Fitting a helical minibinder to a Halovivax DUF7344 protein

A histidine sat near the middle of this site, where two helices of the binder met the target. Beside it lay a patch of leucine and methionine, and around them a rim of acidic residues and arginines. The target was a DUF7344 domain-containing protein from Halovivax, possibly just one domain of it, and the binder was a 92-residue minibinder.

Target sequence: MTQAYPHPTIELTDQRDLTDSERYRLLSSERRRRVLAILANRPGPVSCDELATMLVAEMGGNEATDETHREVTISLHHTHLPMLDDLGVVTYDPTANVVVHESH

Starting binder: NSSLSKSTKKLLKHGLKTLKKAEKILKKIDDSDGDDADAFLSLSKDDRIELKVFLEDFQEYLDIFEDKKSSKSYKKFKNIVKHLKKVIYAAQ

Structure prediction before any mutation:
């Protein structure tokens, strides 16, 4: 069962790829995983505002304040959606504030 | 450290754009005559919310790039986290 050591083939042409460590850390975030789970069931574009509403709804009852929604929206726009776009798992338009899940 | 991937550069670019937004808000505090706590509490509600969110978000960048601590970008994120903590925690 044990193969020889994995051959460290270095003919990578994907200079756009993140390192394995960066990819792992990007996918470790619970919020980023929740975003992907929400988007996986939605074939069309979702606004950043709609996505924030759905995330805040999962937090439960009285935590759904206007301030919490604003905080989640800011973080999605500046951090989480750009990170997921760089992974290639979503396409985020930061001018229109709209995200689409990448089906591959 | 030889070269950064295109994806890594793009990710750092997004973080540096957010850092510039945080710096504009922090300049309002640095330009004030009061202490940090008074200056922070004098910001608009939107500015206070943004600084608190940006602190958390920059800590994410530090975690993601922990193997690139010598880079100029990492040092910028580390420095702005230190500044944000100083200002925000002074007002607690």
């Amino acid at each position: 069962m044990t193969q020889a050591y994995p051959h460290p083939t270095i003919e990578l042409t994907d200079q756009r790829d993140l390192t394995d460590s960066e990819r792992y850390r990007l996918l470790s975030s619970e919020r980023r995983r929740r975003v992907l789970a929400i988007l996986a069931n939605r074939p069309g574009p979702v606004s950043c505002d709609e996505l924030a509403t759905m995330l805040v709804a999962e937090m439960g009852g009285n935590e759904a304040t206007d301030e919490t929604h604003r905080e989640v929206t800011i973080s999605l726009h500046h951090t989480h959606l750009p990170m997921l776009d760089d992974l290639g798992v979503v396409t985020y338009d930061p001018t229109a504030n709209v995200v689409v899940h990448e089906s591959h | 450290n030889s070269s950064l991937s295109k994806s890594t550069k793009k990710l750092l670019k997004h973080g540096l754009k957010t850092l510039k937004k945080a710096e504009k808000i922090l300049k309002k505090i640095d330009d004030s005559d009061g202490d940090d706590a008074d200056a922070f509490l004098s910001l608009s509600k939107d500015d206070r919310i943004e600084l608190k969110v940006f602190l958390e978000d920059f800590q994410e960048y530090l975690d993601i790039f922990e193997d690139k601590k010598s880079s100029k970008s990492y040092k910028k994120f580390k420095n702005i986290v230190k500044h944000l903590k100083k200002v925000i925690y002074a007002a607690q």

Every structure and outcome here was computed, so prediction rather than experiment settled each comparison.

At the start, the binder's first helix ran from the target's Asp17 and Glu22 past Asp86 to that histidine, His78. Its third helix stretched from the target's Arg70, along Ile74 and Thr79, to Arg32 and Arg25. Both helices touched the target's nonpolar Leu26 and Met83. A script chose the mutations, which are all in the binder, and each design was built on the current lead and compared with it.

1. Asp46Glu and Glu50Tyr gave a design that ranked better than the start and became the current lead. Both positions lay in the third helix and had formed salt bridges with the target's Arg70. Glu46 kept its bridge, while Tyr50 hydrogen-bonded to the arginine and rested against the target's Ile74. Tyrosine offers both a polar tip and a nonpolar ring, which may suit a spot where arginine and isoleucine are neighbors, though either mutation could have contributed.

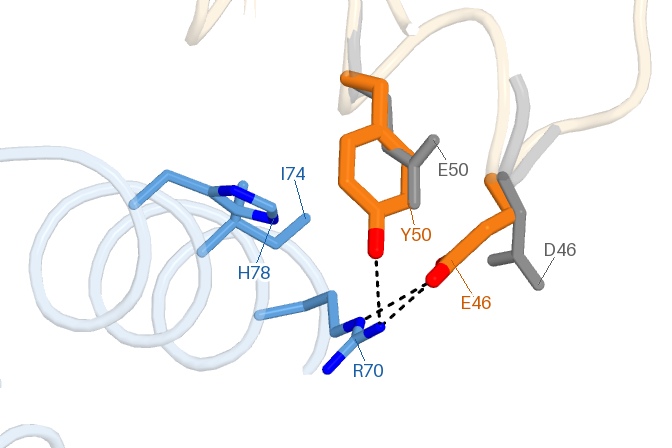
Glu50Tyr and Asp46Glu beside the target's Arg70, Ile74 and His78, with old side chains in gray, new ones in orange and target residues in blue. Throughout, dashed lines are the polar contacts of just the one model drawn; the description keeps to bonds found in a majority of the models.

2. With Glu46Tyr and Ile64Glu, the design ranked far worse, and the lead stayed. The binder could not be placed reliably, so there were no new contacts to read. Glu46 had paired with the target's Arg70, and Ile64, at the other end of the third helix, had covered the target's Leu26 and Met83. Removing a salt bridge and putting a charge on a greasy patch could each have been costly.

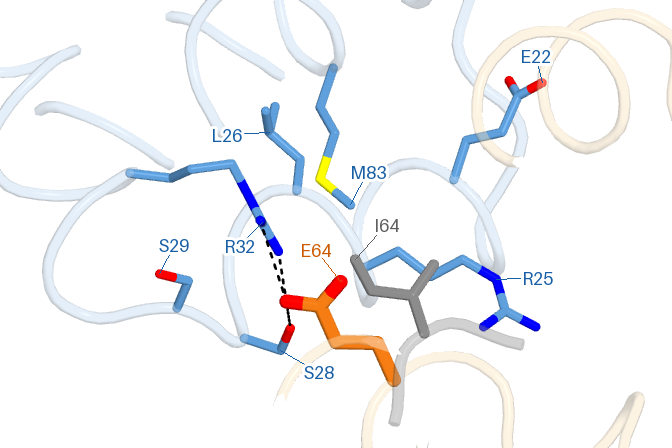
Ile64Glu with the target's Arg25, Leu26, Met83 and nearby residues.

3. Glu60Asp and Ile64Phe made a poorer predicted binder. Asp60 still bridged to the target's Arg32 and also touched Thr79 and Met83. Phe64, however, leaned on the target's Arg25 and gave up the contacts isoleucine had made with Leu26 and Met83. Farther off, the binder's Ser5 and Ser7 lost contacts with the target's Asp17 and Leu18. The ring may have fitted the patch badly despite being hydrophobic, but the shorter acid could share the blame.

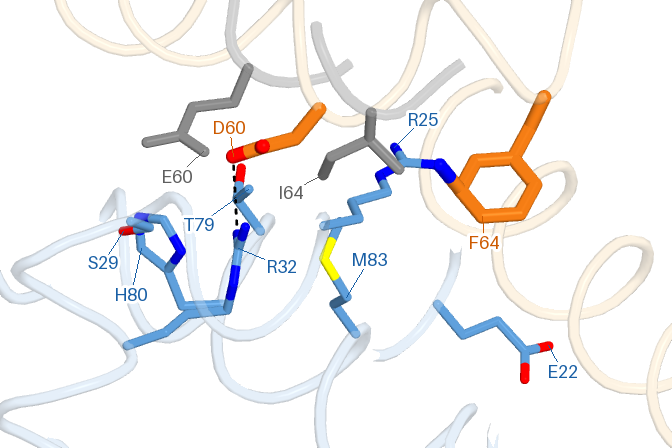
Glu60Asp and Ile64Phe with the target's Arg25, Arg32, Thr79 and Met83.

4. The design carrying Leu11Ile and Asp63Glu was predicted to bind better and took over as the current lead. In the first helix, Leu11 had touched the target's Leu26 and Met83, whereas Ile11 sat against Asp86 and hydrogen-bonded to it through the backbone. The binder's His14 also gained a hydrogen bond to Asp86, although Lys10 lost its salt bridge to the target's Asp85. Position 63 only grazed the target's Arg25 before and after. Isoleucine branches closer to the backbone and may have reseated the helix, but it was not tested alone.

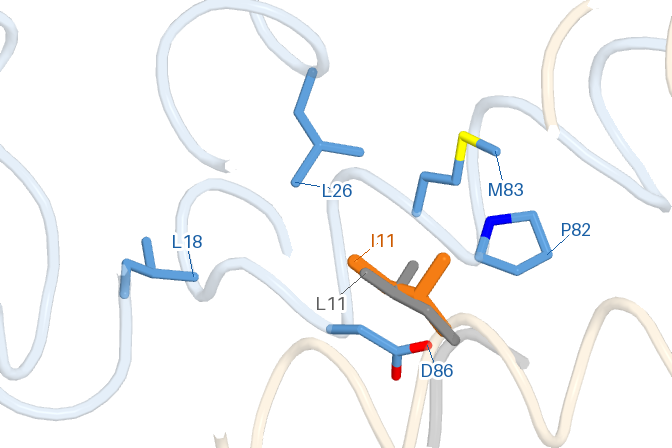
Leu11Ile among the target's Leu26, Pro82, Met83 and Asp86.

5. Ser7Thr with His14Asn left the ranking about the same, and neither was kept. Near the start of the first helix, Thr7 traded serine's hydrogen bond to the target's Asp86 backbone for bonds to Asp17, while staying on Leu18. Asn14 preserved histidine's bond to Asp86 but no longer lay against the target's Pro82. These exchanges may have been minor, or may have cancelled.

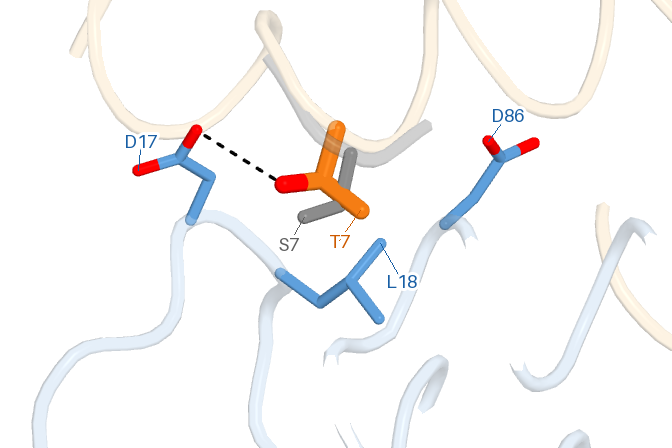
Ser7Thr near the target's Asp17, Leu18 and Asp86.

6. Ile11Leu, Thr18Leu, Tyr50Glu and Ala91Ser together ranked far worse. Leu11 touched the target's Met83 in place of Asp86, and the binder's His14 lost its bond to that aspartate. Leu18 rested on the target's His78 but had no hydroxyl to repeat threonine's bond to its backbone. Glu50 lost the tyrosine's bond to Arg70 and only brushed Ile74, while position 91 stayed clear of the target. Two of these mutations undid parts of earlier gains, which plausibly explained some of the drop.

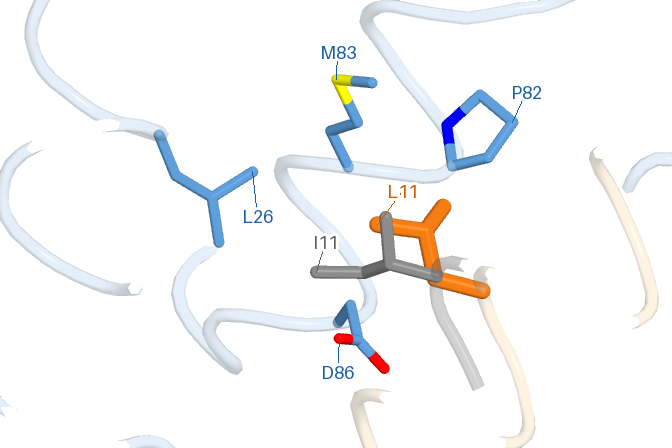
Ile11Leu with the target's Leu26, Pro82, Met83 and Asp86.

7. Pairing Ser7Thr with Tyr89Asp gave a design predicted to bind about as well as the current lead, which remained in place. Thr7 again hydrogen-bonded to the target's Asp17, and this time also reached the backbone of Asp14 and touched Leu87. Position 89, in the fourth helix, had no lasting contact in either form. Elsewhere, the binder's Glu66 let go of the target's Arg25. Threonine's new hydrogen bonds had again brought no net gain.

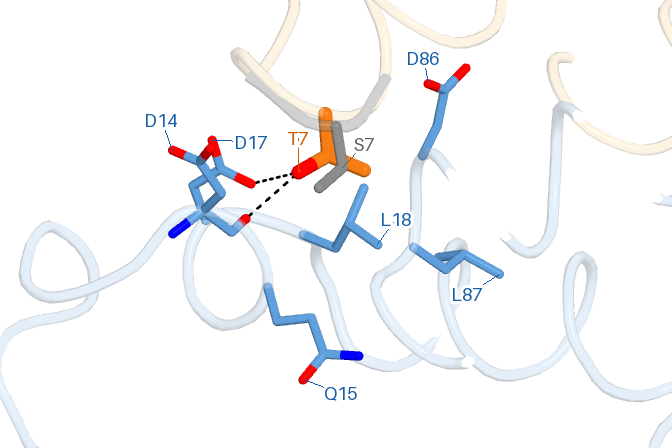
Ser7Thr with the target's Asp14, Asp17, Leu18 and Leu87.

8. A far poorer predicted binder came from Thr18Val, Lys45Ser, Tyr50Ala and Glu60Asp. Val18 touched the target's His78 without threonine's hydrogen bond, and Ala50 was too short to reach either Arg70 or Ile74. Ser45 lost only a glancing contact with the target's Glu67, and Asp60 held on to Arg32. As in design 6, Thr18 and Tyr50 had been replaced together, suggesting that one or both mattered.

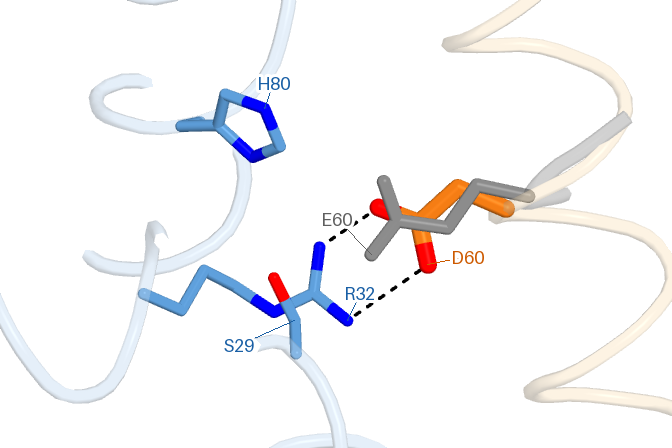
Glu60Asp near the target's Ser29, Arg32 and His80.

9. Thr8Met and His14Asn made little difference to the ranking and were not carried forward. Thr8, in the first helix, had hydrogen-bonded to the target's Glu22, while the longer, nonpolar Met8 spread across Leu18, Glu22 and Leu26. Asn14 lost the bond to Asp86 and hardly met Pro82, and the binder's Glu66 lost its bridge to Arg25. The added packing may have offset these losses.

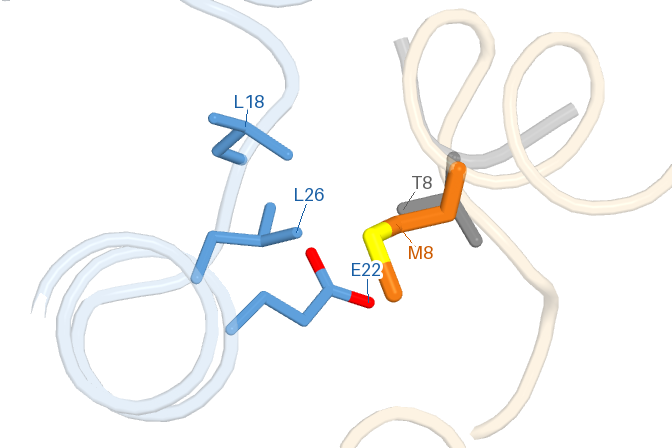
Thr8Met beside the target's Leu18, Glu22 and Leu26.

10. After Ser5Arg and Ile64Trp, the design ranked roughly level with the current lead and did not replace it. Arg5, in the opening loop, kept the hydrogen bond to the target's Asp17 backbone and added a salt bridge to Glu22. Trp64 left the target's Met83 but covered Glu22, Arg25, Leu26 and Leu87. Unlike phenylalanine, it stayed on Leu26, which may be why this large ring was tolerated, unless Arg5 was compensating.

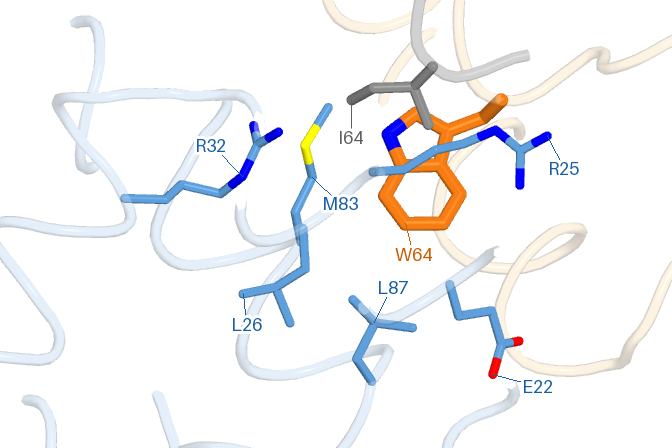
Ile64Trp among the target's Glu22, Arg25, Leu26, Met83 and Leu87.

11. Lys10Arg plus Glu46Lys was predicted to bind worse. The binder adopted a different pose, in which Arg10 only skimmed the target's Pro82, where lysine had lain against Asp86. Lys46 no longer paired with the target's Arg70 and touched Glu67 instead. A positive charge facing an arginine was the likelier source of trouble, though the new pose made local explanations uncertain.

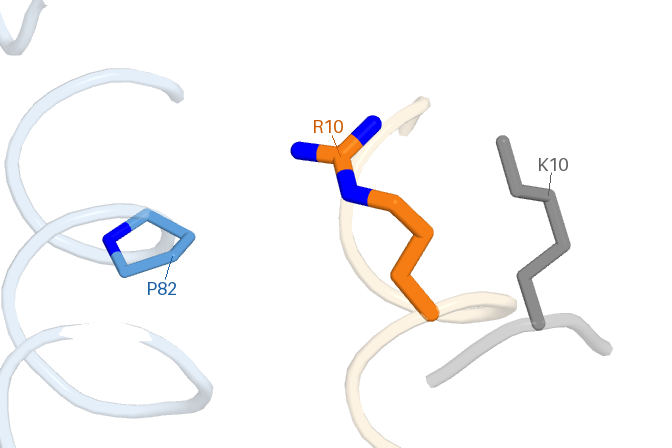
Lys10Arg near the target's Pro82, with the old binder laid onto the new pose.

12. Ile49Val and Glu60Met, both in the third helix, ranked far worse. No dependable pose emerged. Ile49 had nestled against the target's Glu67, Arg70 and Glu71, and valine is a carbon shorter. Glu60 had formed a salt bridge with the target's Arg32, which neutral methionine cannot do. Losing the charge looked like the larger change, but the two effects could not be separated.

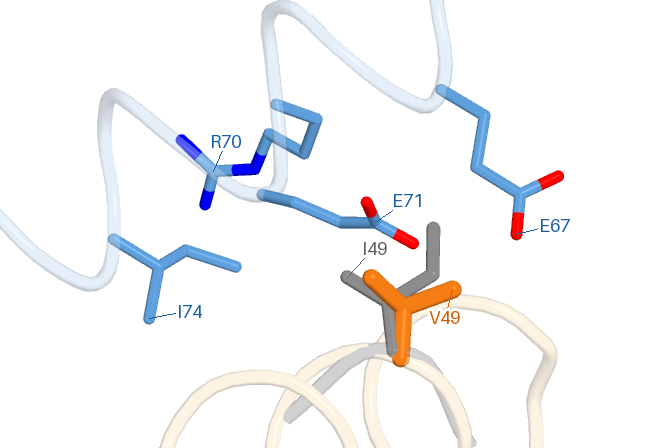
Ile49Val by the target's Glu67, Arg70, Glu71 and Ile74, with the variant laid onto the earlier design's pose.

13. Combining Glu46Asn with Glu60Arg produced a far poorer predicted binder. Here too, the model could not settle on a placement. The two glutamates had paired with the target's Arg70 and Arg32, so one bridge lost its acid while the other would have set arginine against arginine. The result supported the idea that these pairs held the third helix in register.

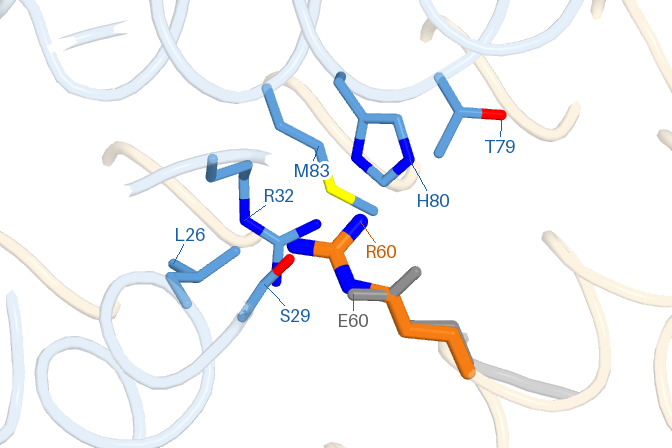
Glu60Arg near the target's Arg32 and its neighbors, with the variant laid onto the earlier design's pose.

14. The design with Ile11Phe, Glu46Gln, Ile64Met and Asp67Gly was predicted to bind far worse. Its pose shifted, with Phe11 lying on the target's Pro82, Met83 and Asp86 but lacking isoleucine's backbone hydrogen bond. Gln46 reduced the Arg70 salt bridge to a hydrogen bond, and Met64 left Leu26 and Met83 for Arg25. Gly67, in the loop after the third helix, lost aspartate's bridge to the target's Arg25. With so much disturbed, no single cause stood out.

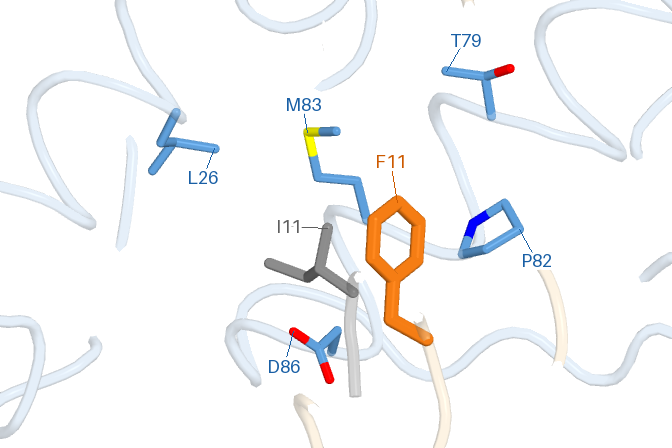
Ile11Phe with the target's Pro82, Met83 and Asp86.

15. Leu4Met, Ser7Thr, Glu66Ile and Lys68Tyr yielded a better predicted binder, which became the current lead. Position 4 stayed off the target, and Thr7 again bonded to the target's Asp17. In the loop after the third helix, Ile66 gave up glutamate's bridge to the target's Arg25. Tyr68 both hydrogen-bonded to the target's Glu22 and lay against it, where lysine had scarcely made contact. Since Ser7Thr had appeared in two level designs, the tyrosine was a plausible source of the gain, though nothing isolated it.

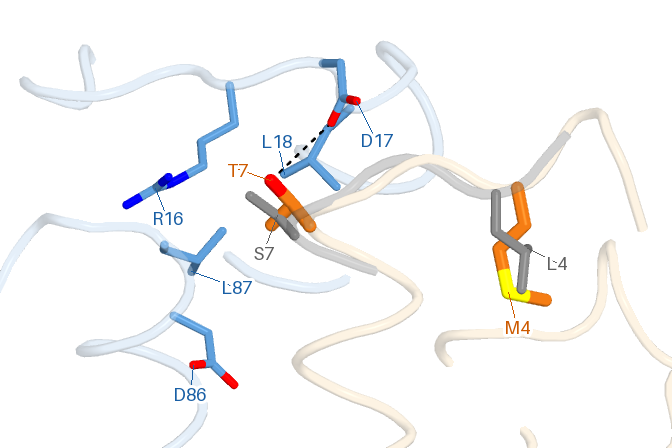
Ser7Thr and Leu4Met with the target's Asp17, Leu18 and nearby residues.

16. Lys10Asn, Glu46Gln, Tyr50Leu and Asp57Thr ranked worse than the new lead. Asn10 all but lost contact with the target's Asp86, as did Gln46 with Arg70. Leu50 kept the packing on the target's Ile74 but could not hydrogen-bond to Arg70, leaving that arginine without either polar partner. Thr57, midway along the third helix, retained the bond to the target's Thr79 and lost the one to Ser75. Several weakened polar contacts probably added up.

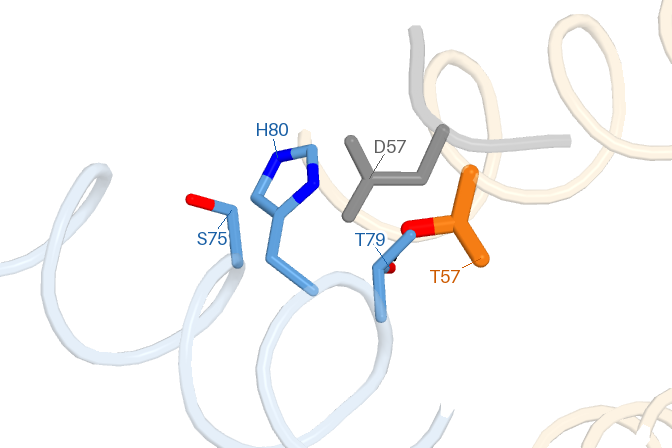
Asp57Thr beside the target's Ser75, Thr79 and His80.

17. With Lys10Leu and Ile64Gln, the design was predicted to bind worse, and the lead held. Leu10 still touched the target's Asp86, though without a positive charge to complement it. Gln64 kept the backbone hydrogen bond to the target's Arg25 and added a bond to Ser28, but abandoned Leu26 and Met83. The new polar contact apparently did not make up for the lost nonpolar cover, the lost charge, or both.

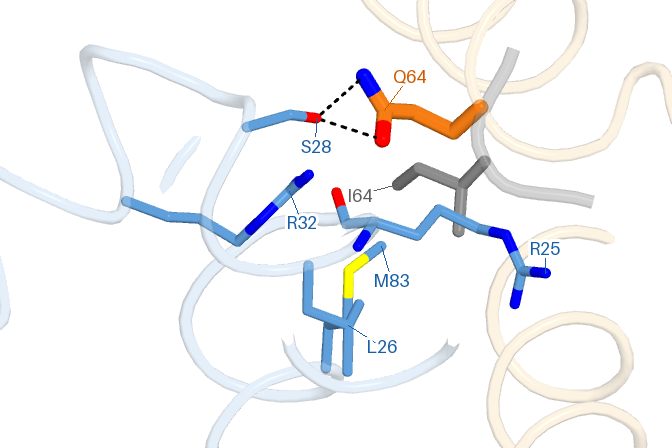
Ile64Gln with the target's Arg25, Leu26, Ser28 and Met83.

Design 15 was the best overall. It ranked far better than the start and had a confidently predicted interface, carrying Leu4Met, Ser7Thr, Leu11Ile, Asp46Glu, Glu50Tyr, Asp63Glu, Glu66Ile and Lys68Tyr.

Final binder: NSSMSKTTKKILKHGLKTLKKAEKILKKIDDSDGDDADAFLSLSKEDRIYLKVFLEDFQEYLEIFIDYKSSKSYKKFKNIVKHLKKVIYAAQ

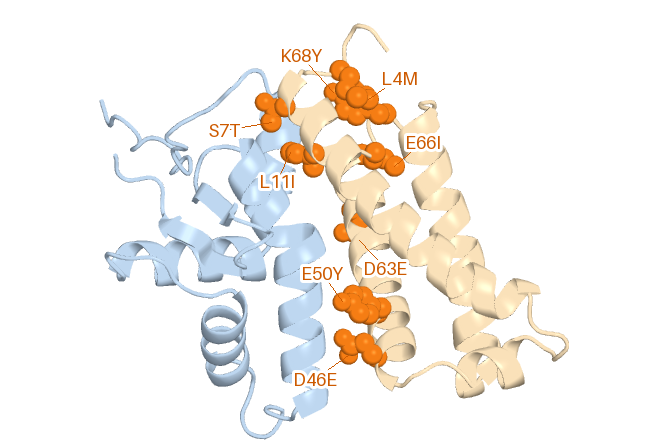
The final complex, with the target in pale blue, the binder in pale orange and side chains that differ from the start as orange spheres.

What the predictions favored, with the caution that mutations always came in groups, was a third helix anchored by acids: Glu46 facing the target's Arg70 and Glu60 facing Arg32. Between them, the binder's Ile49 and Val53 supplied nonpolar packing, Tyr50 served both Arg70 and Ile74, and Asp57 bonded to Ser75 and Thr79. In the first helix, they favored Thr18's hydroxyl at the target's His78 backbone and Lys10 beside Asp86. The binder's Ile11 and Ile64 both covered the target's Leu26 and Met83 in the final model, while its loop offered Asp67 to Arg25 and Tyr68 to Glu22.

Binder positions 5, 7, 8 and 14 appeared more forgiving. The changes to avoid, by these predictions, were neutral or positive residues at 46 and 60, loss of Tyr50 or Thr18, and any side chain at 64 that was polar or left the target's Leu26 uncovered.